Researcher: The target is a bacterial PTS EIIA type-2 domain-containing protein, with this sequence: MTRISDYIKLAFIKTDSQSKSKKKIIEEMVKMLEDAKEVSKKKSLEVYKALLRRESMGSTGIGQGVALPHVKISIIKKTRLLFANSASGIEFNSLDGEPVNIVFLLVGPDTSGAEYIKILSTLAQNLNDPYFRRSLAAARKKKEVLDVIRKKEKS

The starting binder is a nanobody: EVQLLESGGGEVQPGGSLRLSCAASGFSLSGYEMSWYRQAPGKQREWVSVIWFGVLTSYAESVKGRFTISRDNAKNTLYLQMSSLRAEDTAVYYCTSLVESPNYKSEPKVYWGQGTLVTVKP

A model of the two together, with the target as the first chain:
Amino acid sequence: MTRISDYIKLAFIKTDSQSKSKKKIIEEMVKMLEDAKEVSKKKSLEVYKALLRRESMGSTGIGQGVALPHVKISIIKKTRLLFANSASGIEFNSLDGEPVNIVFLLVGPDTSGAEYIKILSTLAQNLNDPYFRRSLAAARKKKEVLDVIRKKEKS
Amino acid sequence: EVQLLESGGGEVQPGGSLRLSCAASGFSLSGYEMSWYRQAPGKQREWVSVIWFGVLTSYAESVKGRFTISRDNAKNTLYLQMSSLRAEDTAVYYCTSLVESPNYKSEPKVYWGQGTLVTVKP
């Protein structure tokens, strides 16, 4: 069983983001990767552009206040999952026309194939639970986000 | 070759029901995003519904509670069950797939069907 808690750590969690748009939240989350030394400052722009290019092919704001931006790119050496929430909401061009309150961002190397798809499918299965979504949106501290994820994985 | 083929359109009275089918070939539906779109005469194409990885669904507000998206993995087929149909639901309905593959680098591929016409009589 793929555990999403194996791919996320405190450095990859932002609570109460003030970003108001798709571009800003993706930029903020790529900065989190850069700050954690997962990508160099020079190469972080390439990761950002790749995420936006993927978004242009079909918004990952799939409804119910959730967005799942993701990309495979050779610059990334290990699969990483990032999280942010926003009480005020982020304009993400979601399919249902509503703002998002929860963003999971997934990056992985070009070679991460089945692992990468398994993480996305596991996220989709968990996010189908409205209690899980509400708990993530309401979390005020990074530790709370991790606790919510781990509790969901045990149930 | 990836192909999507819609069927099930036709004429129906207001309040009636139809089930649209989208048969997929050249890939498996089980790990991908599938959507329904529609385009009424003289209007822009609009999103109707999505199913992501077979479980996470969303609907346009105008169809919520009346339409249900589903899939049958054994038949490799996506469905749209439409009920309580209204004149405003008259449109060509398109099935789409955004295919994420281990073999594609950072760019998934988007496929569209040819469409099936639904006419709800006034």
């Amino acid at each position: 069983m793929t555990r999403i808690s194996d791919y996320i750590k405190l450095a990859f969690i932002k609570t109460d983001s003030q970003s108001k748009s798709k571009k800003k939240i993706i930029e903020e989350m790529v900065k989190m990767l850069e700050d954690a030394k997962e990508v160099s400052k020079k190469k972080s722009l390439e990761v950002y552009k790749a995420l936006l290019r993927r978004e242009s092919m079909g918004s990952t704001g799939i409804g119910q206040g959730v967005a799942l931006p993701h990309v495979k790119i050779s610059i990334i050496k290990k699969t990483r999952l990032l999280f942010a929430n926003s009480a005020s909401g982020i304009e993400f061009n979601s399919l249902d026309g509503e703002p998002v309150n929860i963003v999971f961002l997934l990056v992985g190397p070009d070679t991460s194939g089945a692992e990468y798809i398994k993480i996305l499918s596991t996220l989709a299965q968990n996010l189908n639970d409205p209690y899980f979504r509400r708990s993530l949106a309401a979390a005020r501290k990074k530790k709370e986000v991790l606790d919510v994820i781990r509790k969901k994985e045990k149930s | 070759e990836v192909q999507l083929l819609e069927s099930g359109g036709g004429e129906v009275q207001p309040g009636g029901s139809l089930r649209l089918s989208c048969a997929a070939s050249g890939f498996s539906l089980s790990g991908y995003e599938m959507s329904w779109y529609r385009q009424a005469p003289g209007k822009q194409r609009e999103w109707v519904s999505v199913i992501w990885f077979g479980v996470l669904t969303s609907y346009a507000e105008s169809v919520k509670g009346r339409f249900t998206i589903s899939r049958d993995n054994a038949k490799n087929t996506l469905y749209l069950q439409m009920s309580s149909l209204r004149a405003e639901d008259t449109a060509v309905y398109y099935c789409t797939s955004l295919v994420e593959s281990p073999n594609y680098k950072s760019e998934p591929k988007v496929y569209w069907g040819q469409g099936t016409l639904v006419t709800v009589k006034p």

Where does it sit?

Modeller: The structures here are model-generated, and every effect on binding is predicted from them rather than measured. Numbering runs sequentially along each chain, with no antibody scheme. The binder's CDR2 covers a largely hydrophobic patch around target Ile62, Leu68, Leu120 and Ala124. Its CDR3 meets target Met57 and the basic Arg53, Arg54 and Lys72, while framework Trp47 rests against target Leu95 and Asp96.

Researcher: Is the Y59H mutant worse at binding than the starting design?

Modeller: No, it is predicted to be equivalent. Neither tyrosine nor histidine keeps a contact with the target here. The starting design remains the running best.

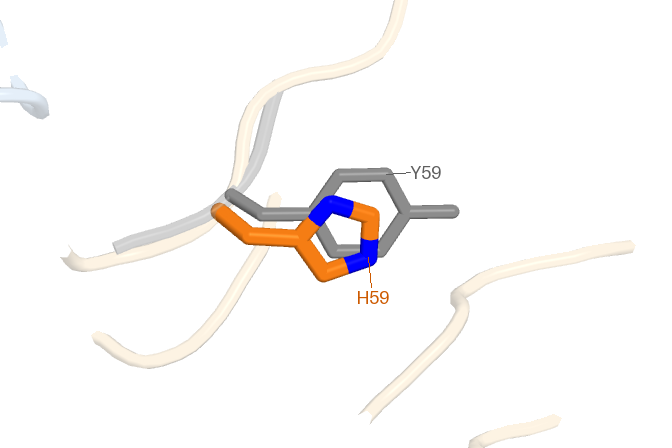
Y59H, with the old side chain gray and the new one orange; target residues, blue in the close-ups, are too distant to appear here. Here and below, any dashes link polar atoms that lie close in one sampled model; the text counts only contacts that most of the models share.

Researcher: Suppose someone swaps in L98I, E107R and P108Y. Is that an upgrade?

Modeller: No, the prediction is more of a wash. In CDR3, Ile98 adds target Met57 and Gly58 to its contacts, and Tyr108 keeps proline's partners, but Arg107 gives up the salt bridge to target Arg53. Binder Glu33 takes over target Arg54 from Glu100, which also leaves target His70. Gains and losses may cancel.

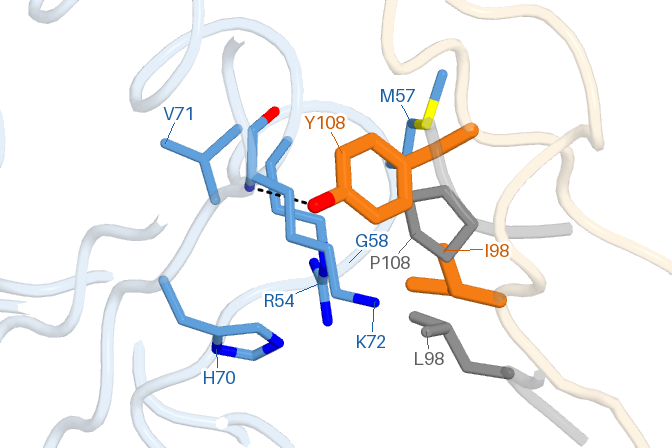
P108Y and L98I beside target Arg54, Met57, Gly58 and His70.

Researcher: How does Y104L compare with the running best?

Modeller: It probably matches it. This CDR3 tyrosine only grazes target Lys72, and leucine has no lasting contact. Binder Ser101 loses its backbone hydrogen bond to that lysine, apparently at little cost.

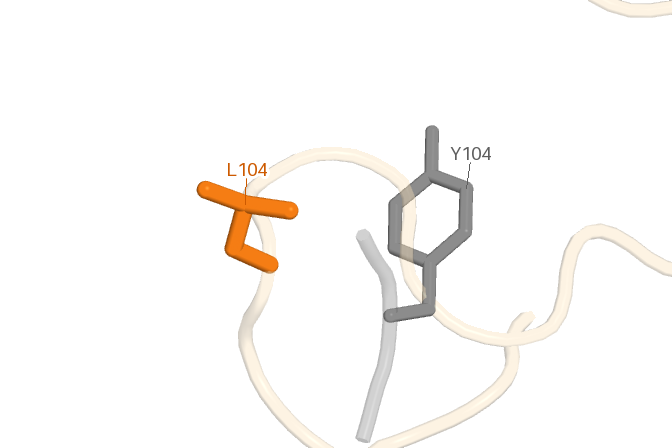
Y104L, with no target residue near enough to draw.

Researcher: Are W52F, F53Q and L98I together likely to hurt the interaction?

Modeller: No, they are predicted to help, and this mutant becomes the running best. In CDR2, Phe52 keeps target Ile62, Leu68 and His70 and adds Ala124, while Gln53 retains target Leu120 and Ser121 but lets go of Ala124. Binder Ile98 and Val110 both gain target Met57. Binder Glu33 again replaces Glu100 at target Arg54, and Glu100 leaves target His70. A better hydrophobic fit is plausible, but no single mutation can take the credit.

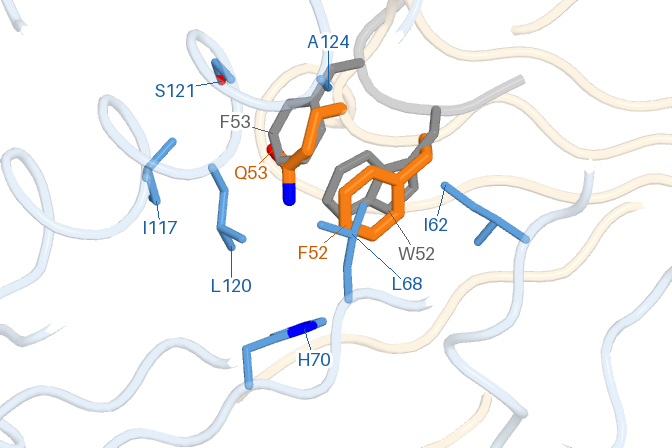
W52F and F53Q among target Ile62, Leu68, His70, Leu120, Ser121 and Ala124.

Researcher: Is a mutant with V50T, E107D and V110D worse than the running best?

Modeller: Yes, it is predicted to be far worse. Yet binder Thr50 still touches target Leu95, and binder Asp110 still touches target Met57. Binder Asp107 keeps the salt bridge to target Arg53, losing only the packing. Replacing valines with polar groups beside hydrophobic partners may carry a desolvation cost.

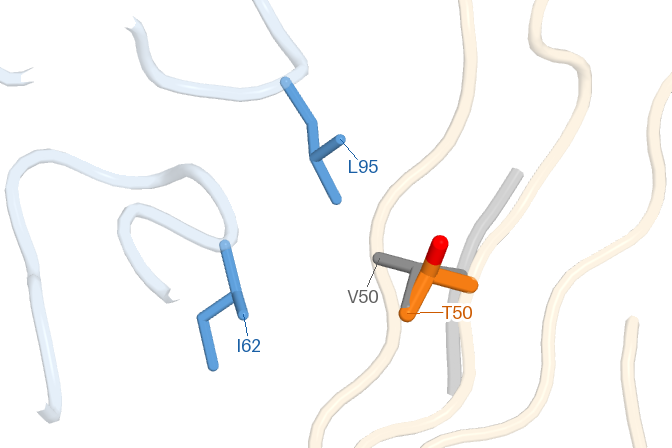
V50T beside target Ile62 and Leu95.

Researcher: Would Q53L, I98E and V110A be an upgrade?

Modeller: No, a large predicted downgrade. The old residues touch target Leu120, Ser121, Arg54 and Met57, but the mutant cannot be placed reliably, so its contacts are unknown. Adding charge and removing bulk near target Met57 is only a possible cause.

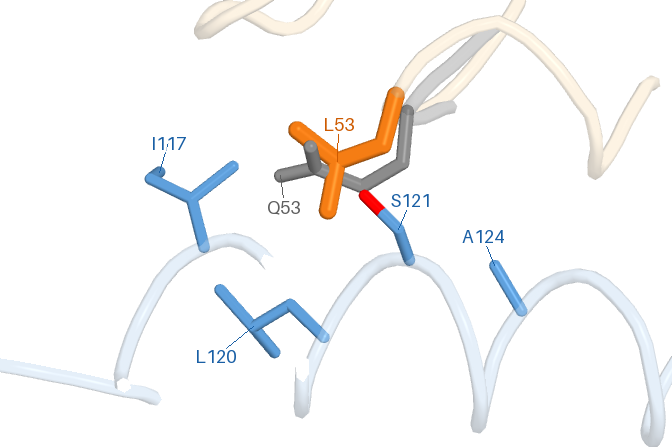
Q53L with target Ile117, Leu120, Ser121 and Ala124.

Researcher: Evaluate P108E against the running best.

Modeller: It probably underperforms. This CDR3 position trades packing against target Met57 for a salt bridge to Arg54, and binder Ser106 picks up target Asp110. The new contacts apparently fail to repay the loss of proline's packing or its restraint on the loop.

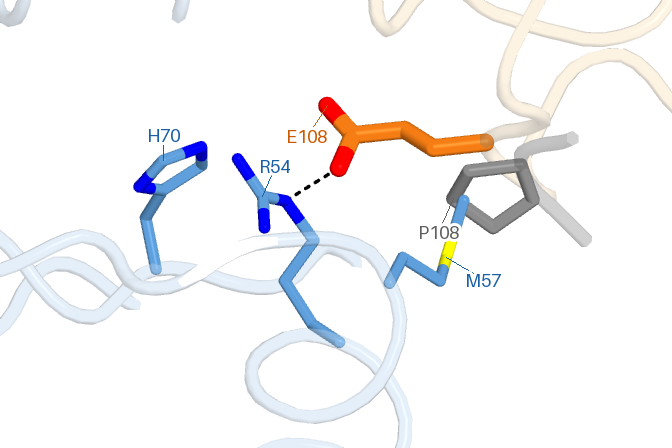
P108E near target Arg54, Met57 and His70.

Researcher: Are F52Y, Q53L and S58G likely to hurt?

Modeller: Yes, they are expected to hurt badly. Binder Tyr52 gains a hydrogen bond to target His70 but loses Ala124, while Leu53 keeps glutamine's partners. Glycine at binder position 58 removes serine's hydrogen bond to the backbone of target Ile62. That could loosen CDR2, though the three effects cannot be separated.

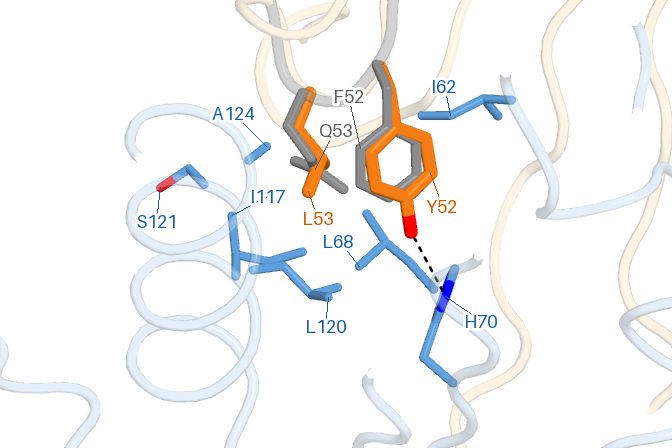
F52Y and Q53L among target Ile62, His70, Leu120, Ser121 and Ala124.

Researcher: Is the K105D mutant worse at binding?

Modeller: Yes, it is predicted to be worse. Neither residue at this CDR3 position holds on to the target, so the contacts do not explain the result.

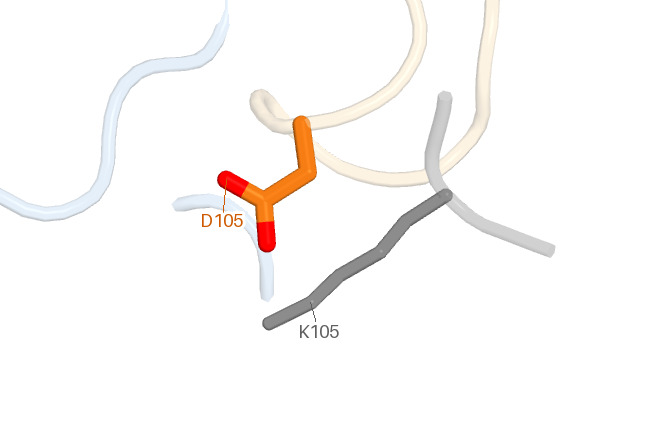
K105D, with the old binder laid onto the new pose and no target residue close enough to show.

Researcher: Suppose L56W, E100D and E107L go in. Is that an upgrade?

Modeller: No, it is modelled as a wash. In CDR2, Trp56 leaves target Ala124 but reaches Gln64, Val66 and Arg133 and hydrogen-bonds to the Ile62 backbone. Binder Asp100 exchanges target Lys72 for Arg54 and His70, while Leu107 touches target Arg53 without a salt bridge. The wider footprint brings no net gain.

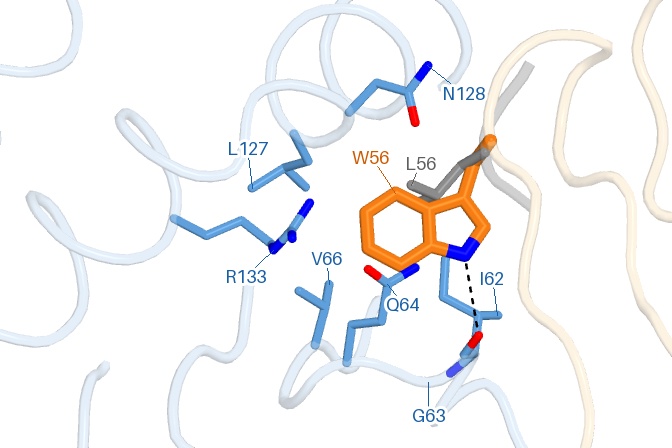
L56W with target Ile62, Gln64, Val66, Leu127, Asn128 and Arg133.

Researcher: How does E100Q affect the binder?

Modeller: It probably matches the running best. Binder Gln100 still lies against target Lys72 but cannot form glutamate's salt bridge, which suggests that this charge pair contributes little.

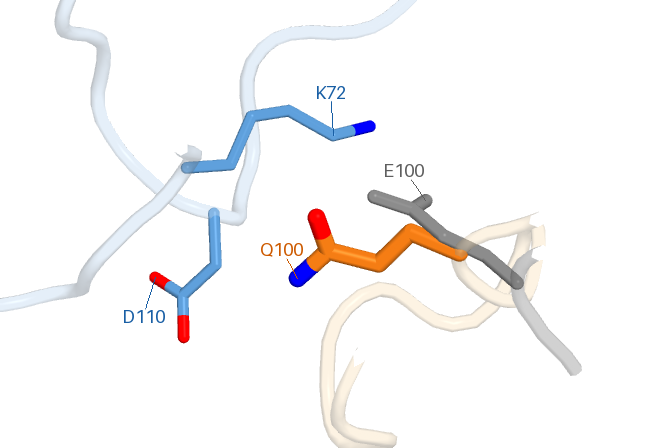
E100Q near target Lys72 and Asp110.

Researcher: Is G31D likely to hurt the interaction?

Modeller: No, it is predicted to help, and it joins the running best. In CDR1, glycine only brushes target Ile117, whereas aspartate settles against it. No salt bridge appears, so the benefit may come from having a side chain that reaches this helix.

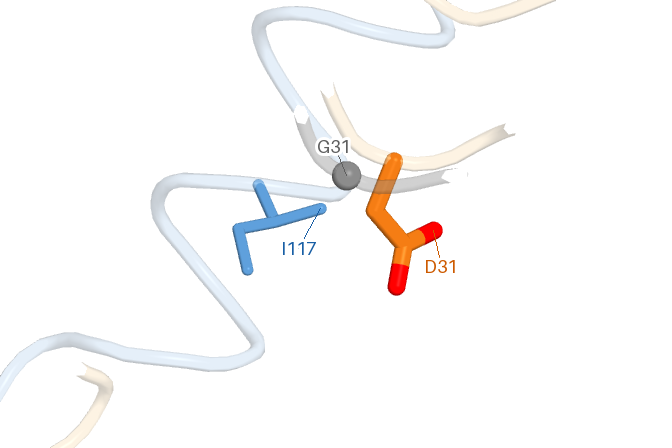
G31D beside target Ile117.

Researcher: Is the mutant with S28N, Y104D and V110A worse?

Modeller: No, it is computed to be equivalent. Binder position 28 has no stable contact either way. Binder Asp104 makes a new salt bridge to target Lys72, while Ala110 nearly loses touch with target Met57, so these may offset each other.

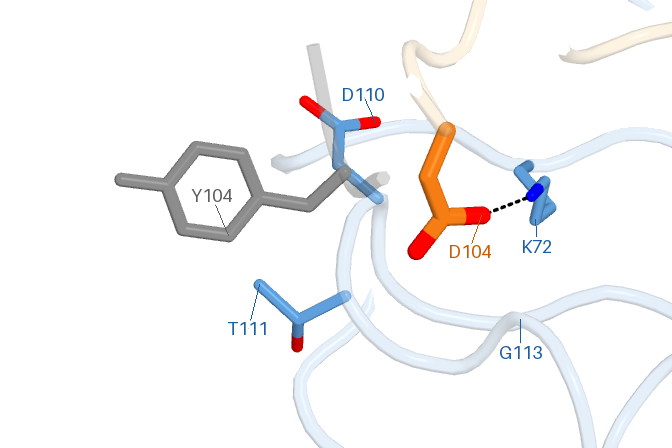
Y104D near target Lys72, Asp110, Thr111 and Gly113, with the old binder laid onto the new pose.

Researcher: Would P108Y alone be an upgrade?

Modeller: No, a predicted wash. Binder position 108 moves its packing from target Met57 to Arg54, and binder Ser106 gains hydrogen bonds to target Asp110 and the Lys72 backbone. Proline is therefore replaceable, and tyrosine may fare better than glutamate because it still supplies a packing surface.

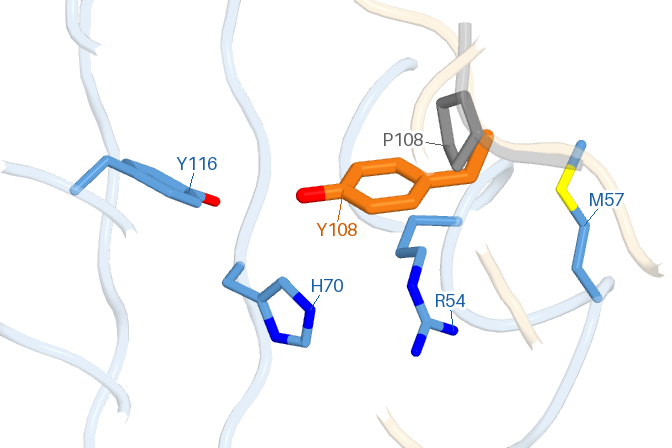
P108Y among target Arg54, Met57, His70 and Tyr116.

Researcher: Evaluate E33Q against the running best.

Modeller: It probably outperforms it, and the mutation is carried forward. This CDR1 residue exchanges its salt bridge with target Arg54 for hydrogen bonds to Arg54 and the backbone of target Ser59. Binder Glu107 also regains its salt bridge to target Arg53. An amide can both donate and accept hydrogen bonds, and is cheaper to bury than a carboxylate, which may suit this spot.

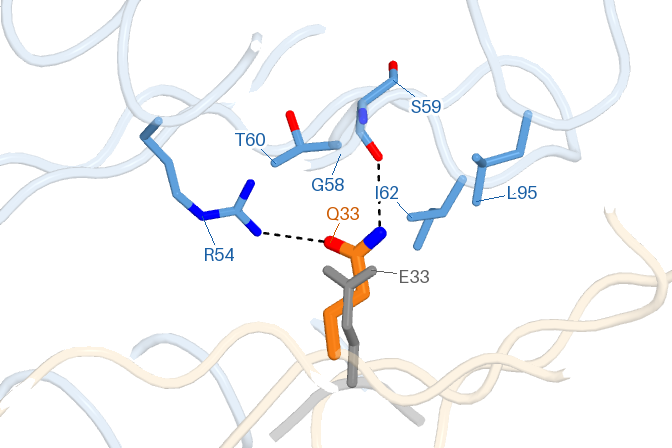
E33Q with target Arg54, Gly58, Ser59 and Thr60.

Researcher: Is Q53W likely to hurt?

Modeller: Yes, the predicted loss is large. Binder Gln53 now touches target Leu120, Ser121 and Ala124, and tryptophan adds Leu68 and His70. However, neighbouring binder Phe52 loses target His70 and Ala124 and picks up Thr60. The bulky ring seems to crowd Phe52 out of place.

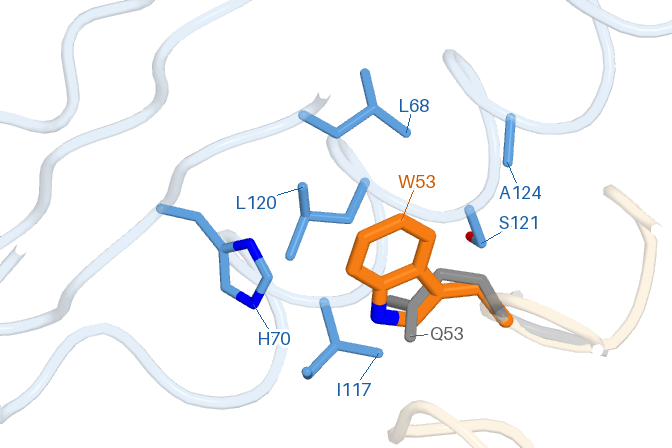
Q53W among target Leu68, His70, Leu120, Ser121 and Ala124.

Researcher: Is a mutant carrying V55Y, I98L and Y104R worse?

Modeller: Yes, far worse by prediction. Binder Tyr55 loses target Ala124 while gaining a backbone hydrogen bond to Asn128. Binder Leu98 loses target Gly58, and Arg104 keeps tyrosine's contact with target Asp110. Binder Gln53 and Pro108 also part from target Ala124 and Met57, respectively. Poorer packing at both patches may be responsible.

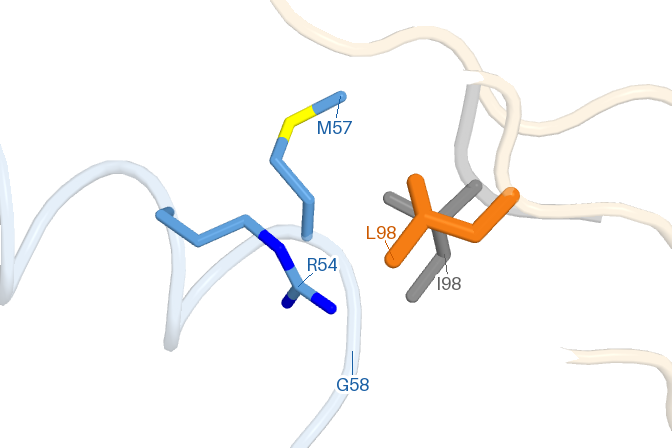
I98L beside target Arg54, Met57 and Gly58.

Researcher: Suppose someone swaps in T57N, S58F and Y104R. Is that an upgrade?

Modeller: No, it is expected to be a wash, so the running best stays. Binder positions 57 and 58 lose their hydrogen bonds to target Gln64 and Ile62, and position 104 leaves target Asp110. The pose shifts, with binder Phe58 against target Ile62 and Ala124. Binder Tyr32, Gln33 and Trp47 gain packing as Asp31 and Phe52 lose some, perhaps an even trade.

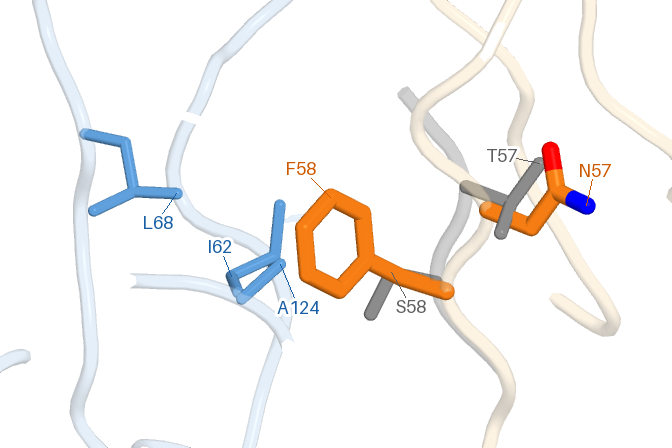
S58F and T57N near target Ile62, Leu68 and Ala124, with the old binder laid onto the new pose.

Researcher: Which design is best overall?

Modeller: The one carrying G31D, E33Q, W52F, F53Q and L98I. It is predicted to bind far better than the start, with a confidently modelled interface. Its sequence is: EVQLLESGGGEVQPGGSLRLSCAASGFSLSDYQMSWYRQAPGKQREWVSVIFQGVLTSYAESVKGRFTISRDNAKNTLYLQMSSLRAEDTAVYYCTSIVESPNYKSEPKVYWGQGTLVTVKP

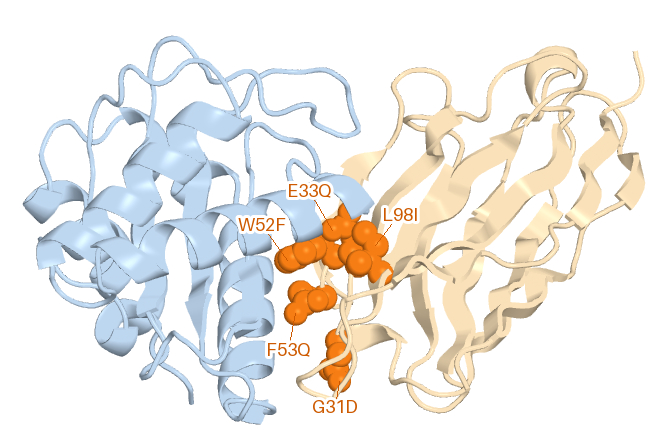
The final complex, with the target pale blue, the binder pale orange and the side chains that differ from the start as orange spheres.

Researcher: What does this target want from a binder?

Modeller: The predictions favor close packing at two patches. Binder Phe52, Gln53, Val55 and Leu56 cover the surface around target Ile62 and Ala124, while Ile98, Pro108 and Val110 gather around target Met57. Alongside these, binder Trp47 and Val50 cover target Leu95, Thr57 and Ser58 supply hydrogen bonds, and Glu107 pairs with target Arg53. The clearest individual gains lie in CDR1: aspartate at 31 reaching target Ile117, and a neutral amide at 33 bonding to target Arg54 and Ser59.

They disfavor tryptophan at binder position 53, aspartate at 105 and glutamate at 108. On the weaker evidence of combined mutations, they also disfavor leucine at 53, tyrosine at 55, glycine at 58 and polar replacements at 50, 98 and 110. Although the site is rich in basic residues, an extra salt bridge is no dependable gain in predicted binding, especially when it costs packing against target Met57.